The target was the HTH LytTR-type domain of the transcriptional regulatory protein LytR from Staphylococcus aureus.

Target sequence: LPVEIDDKIHMLKQQNIIGIGTHNGITTIHTTNHKYETTEPLNRYEKRLNPTYFIRIHRSYIINTKHIKEVQQWFNYTYMVILTNGVKMQVGRSFMKDFKASIGL

Starting antibody Fv, numbered sequentially along each chain: VH: QVQLVQSGAEVKKPGASVKVSCKAFGYTLDDSTVHWVRQAPGQGLEWVGWIIFDEGETNYAQKFQGRVTMTRDTSISTAYMELSRLRSDDTAVYYCARRHQLDPKDIIWGQGTMVTVSS VL: DIQMTQSPSSVSASVGDRVTIACRASESVYNLLNWYQQRPGKAPQLLIYAATSLQSGVPSRFSGSGSGTDFTLTINSLQPEDFATYYCQQIVSDSNTFGGGTKLEIK

All structures and binding outcomes here were computed predictions, with no experimental measurements behind them.

## Variant 1: heavy Gln101Leu + light Val92Tyr

Heavy Gln101 made a backbone hydrogen bond to target Trp74. Light Val92 rested against target Tyr77 and bonded backbone to backbone with target Asn76 and Tyr77. With both mutations, the binder was predicted to hold the target about as firmly as the starting design, which was retained.

The backbone bonds survived, and light Tyr92 also reached target Gln73. Either the mutations mattered little or their effects cancelled.

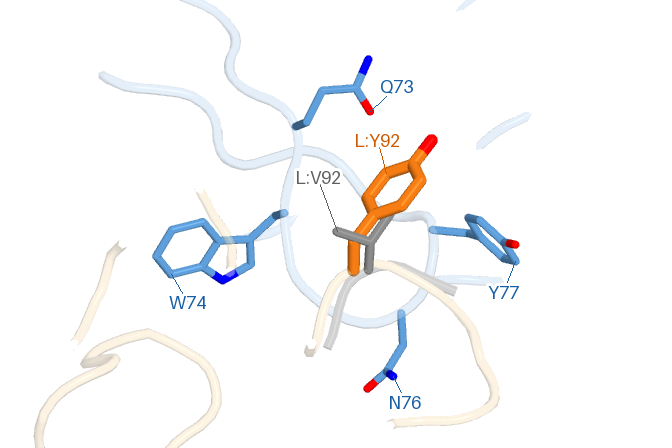
Light Val92Tyr beside target Gln73, Trp74, Asn76 and Tyr77, with the old side chain gray, the new one orange and target residues blue. The close-ups each come from a single predicted structure, whose polar contacts are dashed; the text goes by what most predictions agree on, which may be fewer bonds.

## Variant 2: heavy Glu55His + light Asp94Thr

Heavy Glu55 lay against target Arg59, while light Asp94 touched target Tyr77 and formed a salt bridge with target Arg93. The pair made a looser predicted binder than the best design so far and was dropped.

Both new side chains only grazed the target, and target Arg93 lost its salt bridges to both light Asp94 and heavy Glu57. Removing two acids that faced arginines probably weakened the charge match.

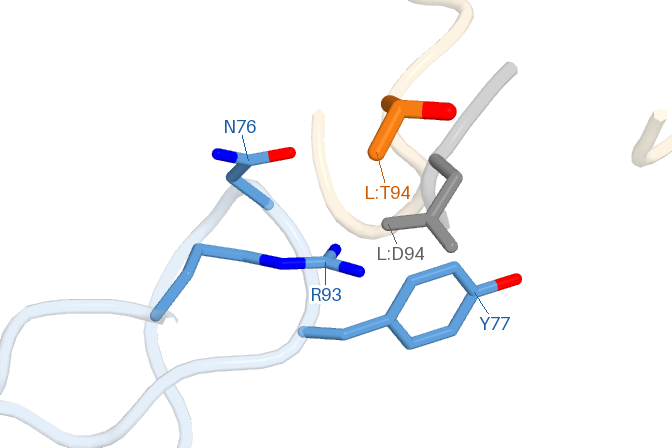
Light Asp94Thr with target Asn76, Tyr77 and Arg93.

## Variant 3: heavy Leu102Phe + light Val92Tyr

Heavy Leu102 packed against target Met89 and Gln90, and light Val92 against target Tyr77. The computed binding outlook was neutral, so neither mutation was kept.

Heavy Phe102 traded target Met89 for His58 and added a backbone hydrogen bond to target Gln90. Light Tyr92 again reached target Gln73, but heavy Trp50 lost its packing with target Asn76. Gains and losses may have balanced.

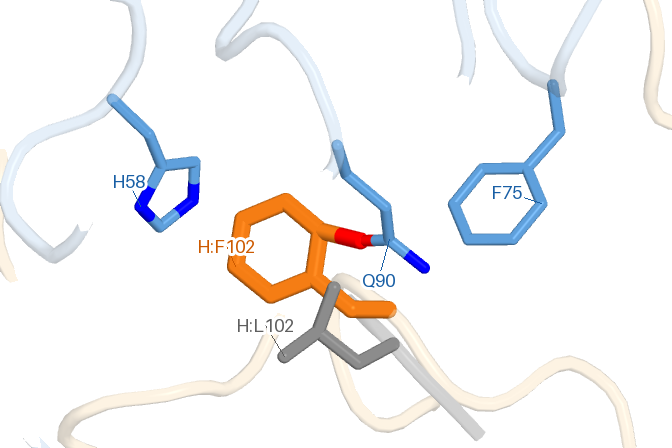
Heavy Leu102Phe with target His58, Phe75 and Gln90, the old binder superimposed on the new pose.

## Variant 4: heavy Asp31His

Heavy Asp31, in CDR-H1, hydrogen-bonded to target His23. The mutation, placed in the best design so far, left predicted binding about where it was and was not adopted.

The histidine met target His23 and Tyr61, forming hydrogen bonds to that tyrosine and the backbone of target Thr22. These added contacts brought no evident advantage.

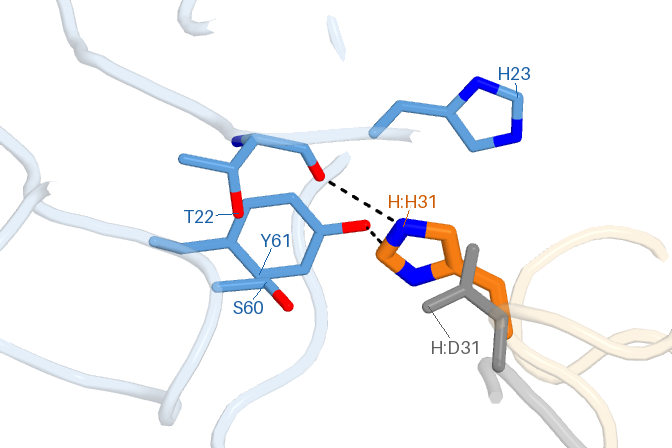
Heavy Asp31His with target Thr22, His23, Ser60 and Tyr61.

## Variant 5: light Asp94Leu + light Asn96Ser

In CDR-L3, light Asp94 paired with target Arg93 and touched target Tyr77, while light Asn96 hydrogen-bonded to target Asn76. With these mutations in place, the binder was predicted to underperform the best design so far, and they were discarded.

The complex could not be modelled reliably, leaving the new contacts unknown. Loss of the original polar interactions was only a plausible explanation.

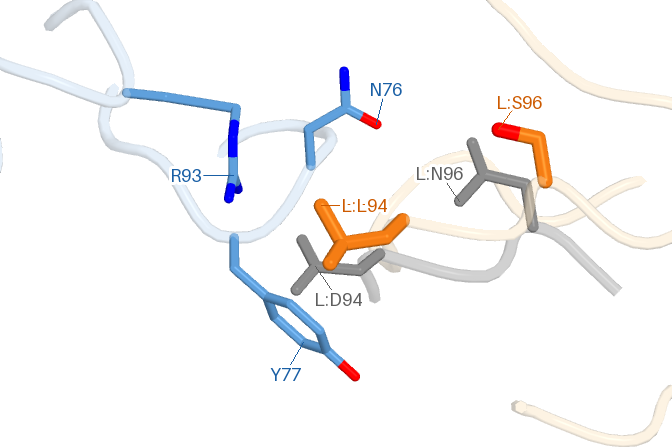
Light Asp94Leu + light Asn96Ser with target Asn76, Tyr77 and Arg93.

## Variant 6: light Val92Tyr

Light Val92 touched target Tyr77 and held the backbone of target Asn76 and Tyr77. With this mutation alone, the binder was predicted to hold the target more firmly, and it became the best design so far.

Tyrosine preserved those contacts and added target Gln73, probably because its ring covered surface beyond the reach of valine. This suggested that the heavy mutations in variants 1 and 3 had offset its benefit.

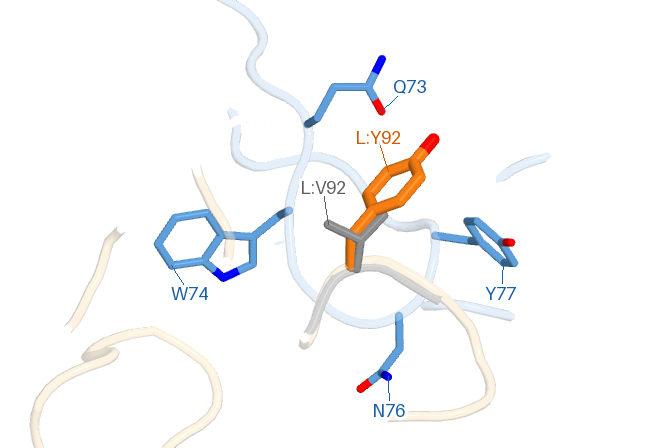
Light Val92Tyr with target Gln73, Trp74, Asn76 and Tyr77.

## Variant 7: light Asp94Leu

Light Asp94 lay against target Tyr77 and formed a salt bridge with target Arg93. Leucine was expected to make a looser binder than the best design so far, so aspartate stayed.

Leucine packed against target Asn76 and Tyr77 but could not supply the salt bridge, and light Ser93 lost its backbone bond to target Asn76. Hydrophobic contact appeared to be a poor substitute for charge here.

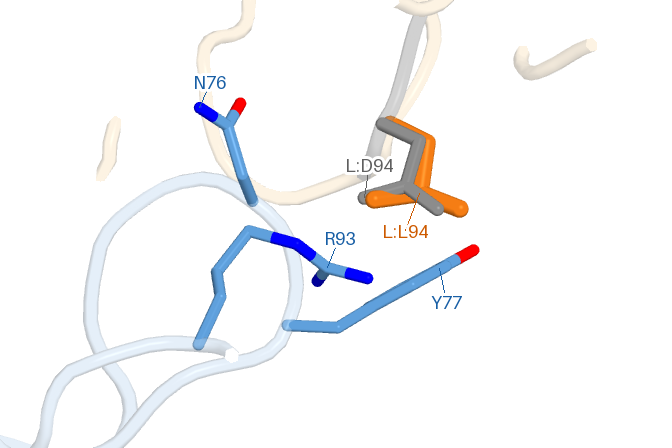
Light Asp94Leu with target Asn76, Tyr77 and Arg93.

## Variant 8: heavy Asp31Ser

Heavy Asp31 supplied a hydrogen bond to target His23. The predicted binding outlook for serine was neutral, and the best design so far stood.

Serine scarcely reached target His23, but neighbouring heavy Asp30 took over the hydrogen bond, which may explain the tolerance.

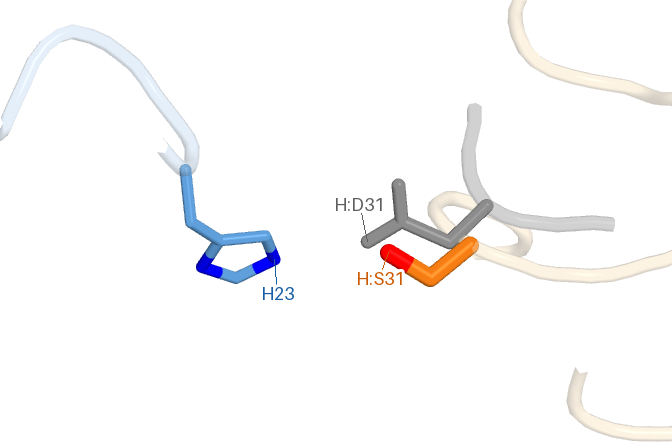
Heavy Asp31Ser with target His23.

## Variant 9: heavy Glu55Gln + light Tyr92Trp

Heavy Glu55 contacted target Arg59, and light Tyr92 spanned target Gln73 and Tyr77. Placed in the best design so far, the pair shifted predicted binding unfavorably and was set aside.

Tryptophan kept the tyrosine's contacts and added target Trp74, whereas heavy Gln55 only brushed target His58 and Arg59. As in variant 2, losing this acid may have hurt, although the bulkier ring could also have been responsible.

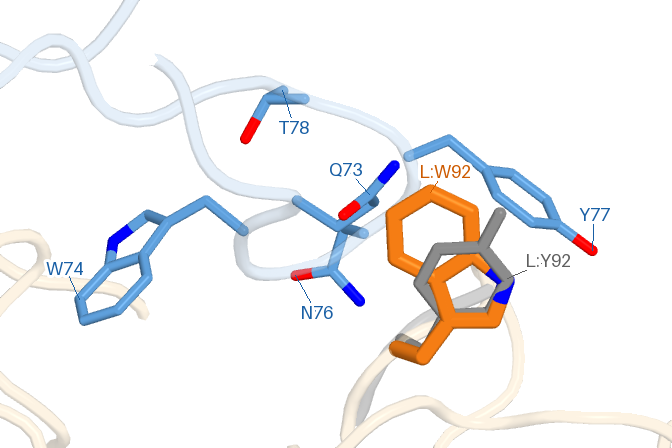
Light Tyr92Trp with target Gln73, Trp74, Asn76, Tyr77 and Thr78.

## Variant 10: heavy Gln101Leu + light Ser95Thr

Heavy Gln101 bonded through its backbone to target Trp74, and light Ser95 had no consistent target contact. With both mutations in place, the modelled binder underperformed the best design so far, and neither was kept.

The backbone bond persisted, and light Thr95 found no steady partner. However, heavy Leu102 lost contact with target Gln90, and heavy Asp31 lost its bond to target His23, so the cost may have been indirect.

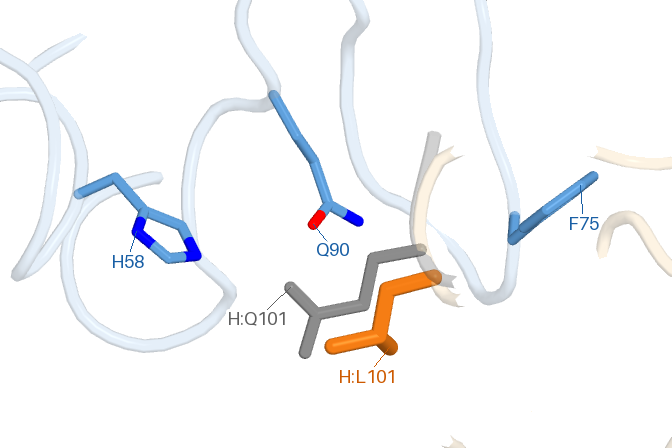
Heavy Gln101Leu with target His58, Phe75 and Gln90.

## Variant 11: light Ser93Val + light Asp94Leu

Both original residues touched target Tyr77. Light Ser93 also made a backbone bond to target Asn76, and light Asp94 paired with target Arg93. With the mutations, the binder was predicted to hold the target slightly less firmly, and they were not carried forward.

Both replacements touched target Tyr77, and leucine also met target Asn76 and Arg93. The backbone bond and salt bridge were gone, however, and packing apparently did not quite compensate.

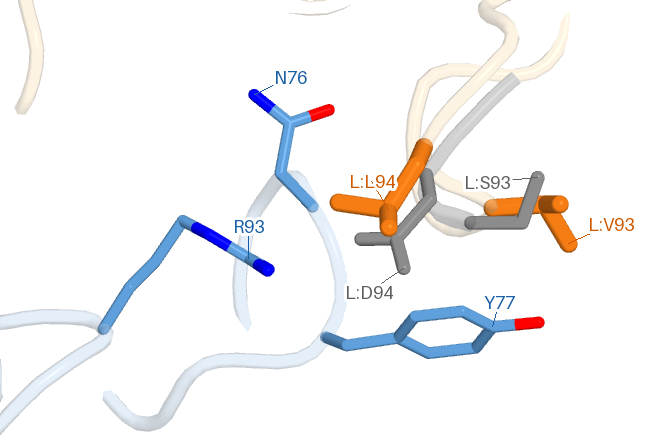
Light Ser93Val + light Asp94Leu with target Asn76, Tyr77 and Arg93.

## Variant 12: heavy Gln101Glu + light Ser93Gly

Heavy Gln101 and light Ser93 made backbone bonds to target Trp74 and Asn76 respectively, and the serine also touched target Tyr77. The pair made a slightly tighter predicted binder, which became the best design so far.

Both backbone bonds remained. Glutamate added a hydrogen bond to target His58, adjacent heavy Leu102 reached target Lys88, and glycine gave up target Tyr77. A carboxylate is a good hydrogen-bond acceptor for histidine, but the gain could not be assigned to either mutation alone.

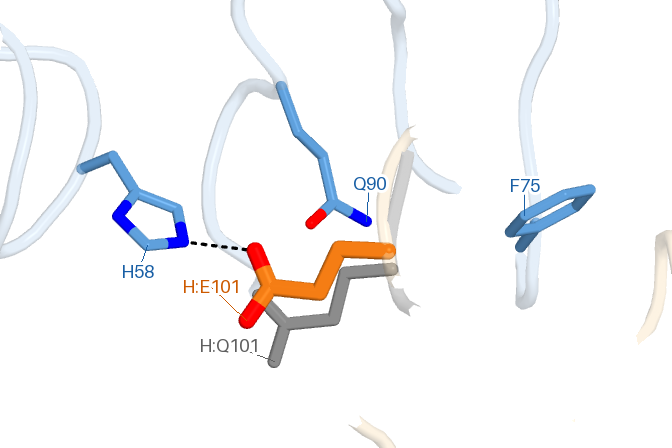
Heavy Gln101Glu with target His58, Phe75 and Gln90.

## Variant 13: heavy Trp50Gln

Heavy Trp50, in CDR-H2, lay against target Asn76 and Arg93. The computed binding outlook for glutamine was neutral, and tryptophan was retained.

Glutamine hydrogen-bonded to target Asn76, and heavy Thr28 to target Asn24. These bonds may have offset the lost ring packing and a broken salt bridge between heavy Glu57 and target Arg93.

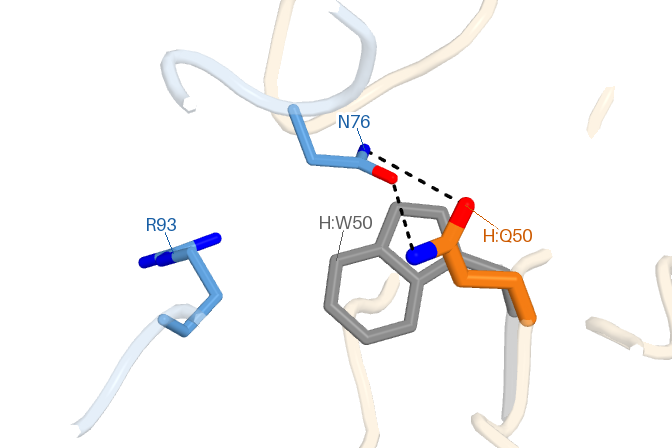
Heavy Trp50Gln with target Asn76 and Arg93.

## Variant 14: heavy His100Asp + light Ile91Asp

Heavy His100 only skimmed target Phe75, while light Ile91 packed against it and bonded backbone to backbone with target Asn76. Placed in the best design so far, the pair shifted predicted binding favorably, and both were carried forward.

The contacts were unchanged and did not explain the gain. Added negative charge might have suited a site bearing arginines and a lysine.

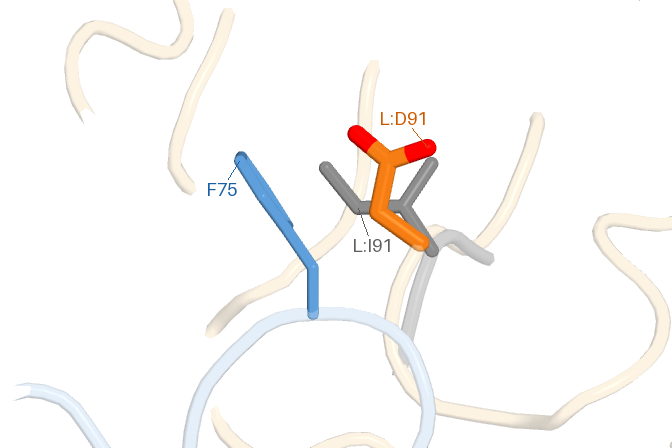
Light Ile91Asp with target Phe75.

## Variant 15: light Asp91Ile

Light Asp91 touched target Phe75 and bonded to the backbone of target Asn76. With isoleucine restored and heavy Asp100 still in place, the binder was predicted to underperform the best design so far, so aspartate stayed.

Isoleucine made the same local contacts. Elsewhere, heavy Glu57 lost packing against target Arg93, while heavy Asp31 and Glu55 gained salt bridges to target Arg59. The reversal indicated that light Asp91 contributed in this background, though the contacts did not show why.

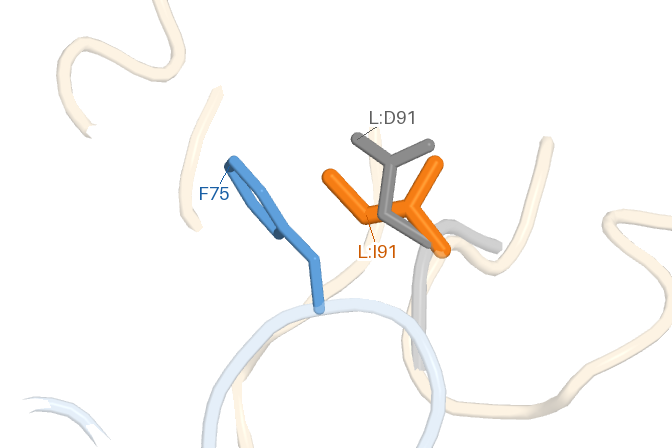
Light Asp91Ile with target Phe75.

## Final design

Variant 14 was the best overall, carrying heavy His100Asp + heavy Gln101Glu + light Ile91Asp + light Val92Tyr + light Ser93Gly. It was predicted to bind far better than the starting design, with moderate confidence in the modelled interface.

Final sequence: VH: QVQLVQSGAEVKKPGASVKVSCKAFGYTLDDSTVHWVRQAPGQGLEWVGWIIFDEGETNYAQKFQGRVTMTRDTSISTAYMELSRLRSDDTAVYYCARRDELDPKDIIWGQGTMVTVSS VL: DIQMTQSPSSVSASVGDRVTIACRASESVYNLLNWYQQRPGKAPQLLIYAATSLQSGVPSRFSGSGSGTDFTLTINSLQPEDFATYYCQQDYGDSNTFGGGTKLEIK

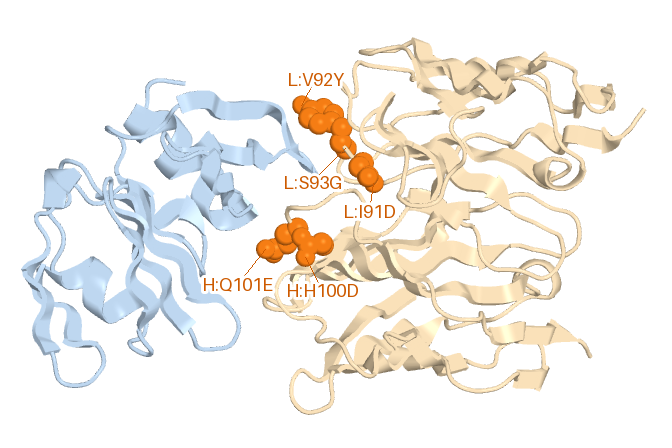
The final complex, with the target pale blue, the binder pale orange and side chains that differ from the start as orange spheres.

## What the predictions favored

The predictions favored a binder that held target residues Gln73 to Tyr77 through backbone hydrogen bonds from light positions 91 to 93 and heavy 101. Heavy Arg99 and Pro104 and light Tyr30, Leu32 and Asn96 surrounded that stretch, and heavy Leu102 covered target Lys88 to Gln90. The clearest side-chain preferences were on the light chain: tyrosine at 92 to span target Gln73 and Tyr77, aspartate at 94 to pair with target Arg93, and aspartate over isoleucine at 91.

The favored design also kept acids at heavy 54, 55 and 57, facing target Arg59 and Arg93. Heavy Asp100, heavy Glu101 and light Gly93 were supported only as parts of pairs, while heavy 31 and 50 tolerated the substitutions tried. The main change to avoid was removing the acid at light 94; with less certainty, the predictions also disfavored neutralizing heavy 55 or placing leucine at heavy 101. Extra hydrophobic contact did not make up for lost charge pairing.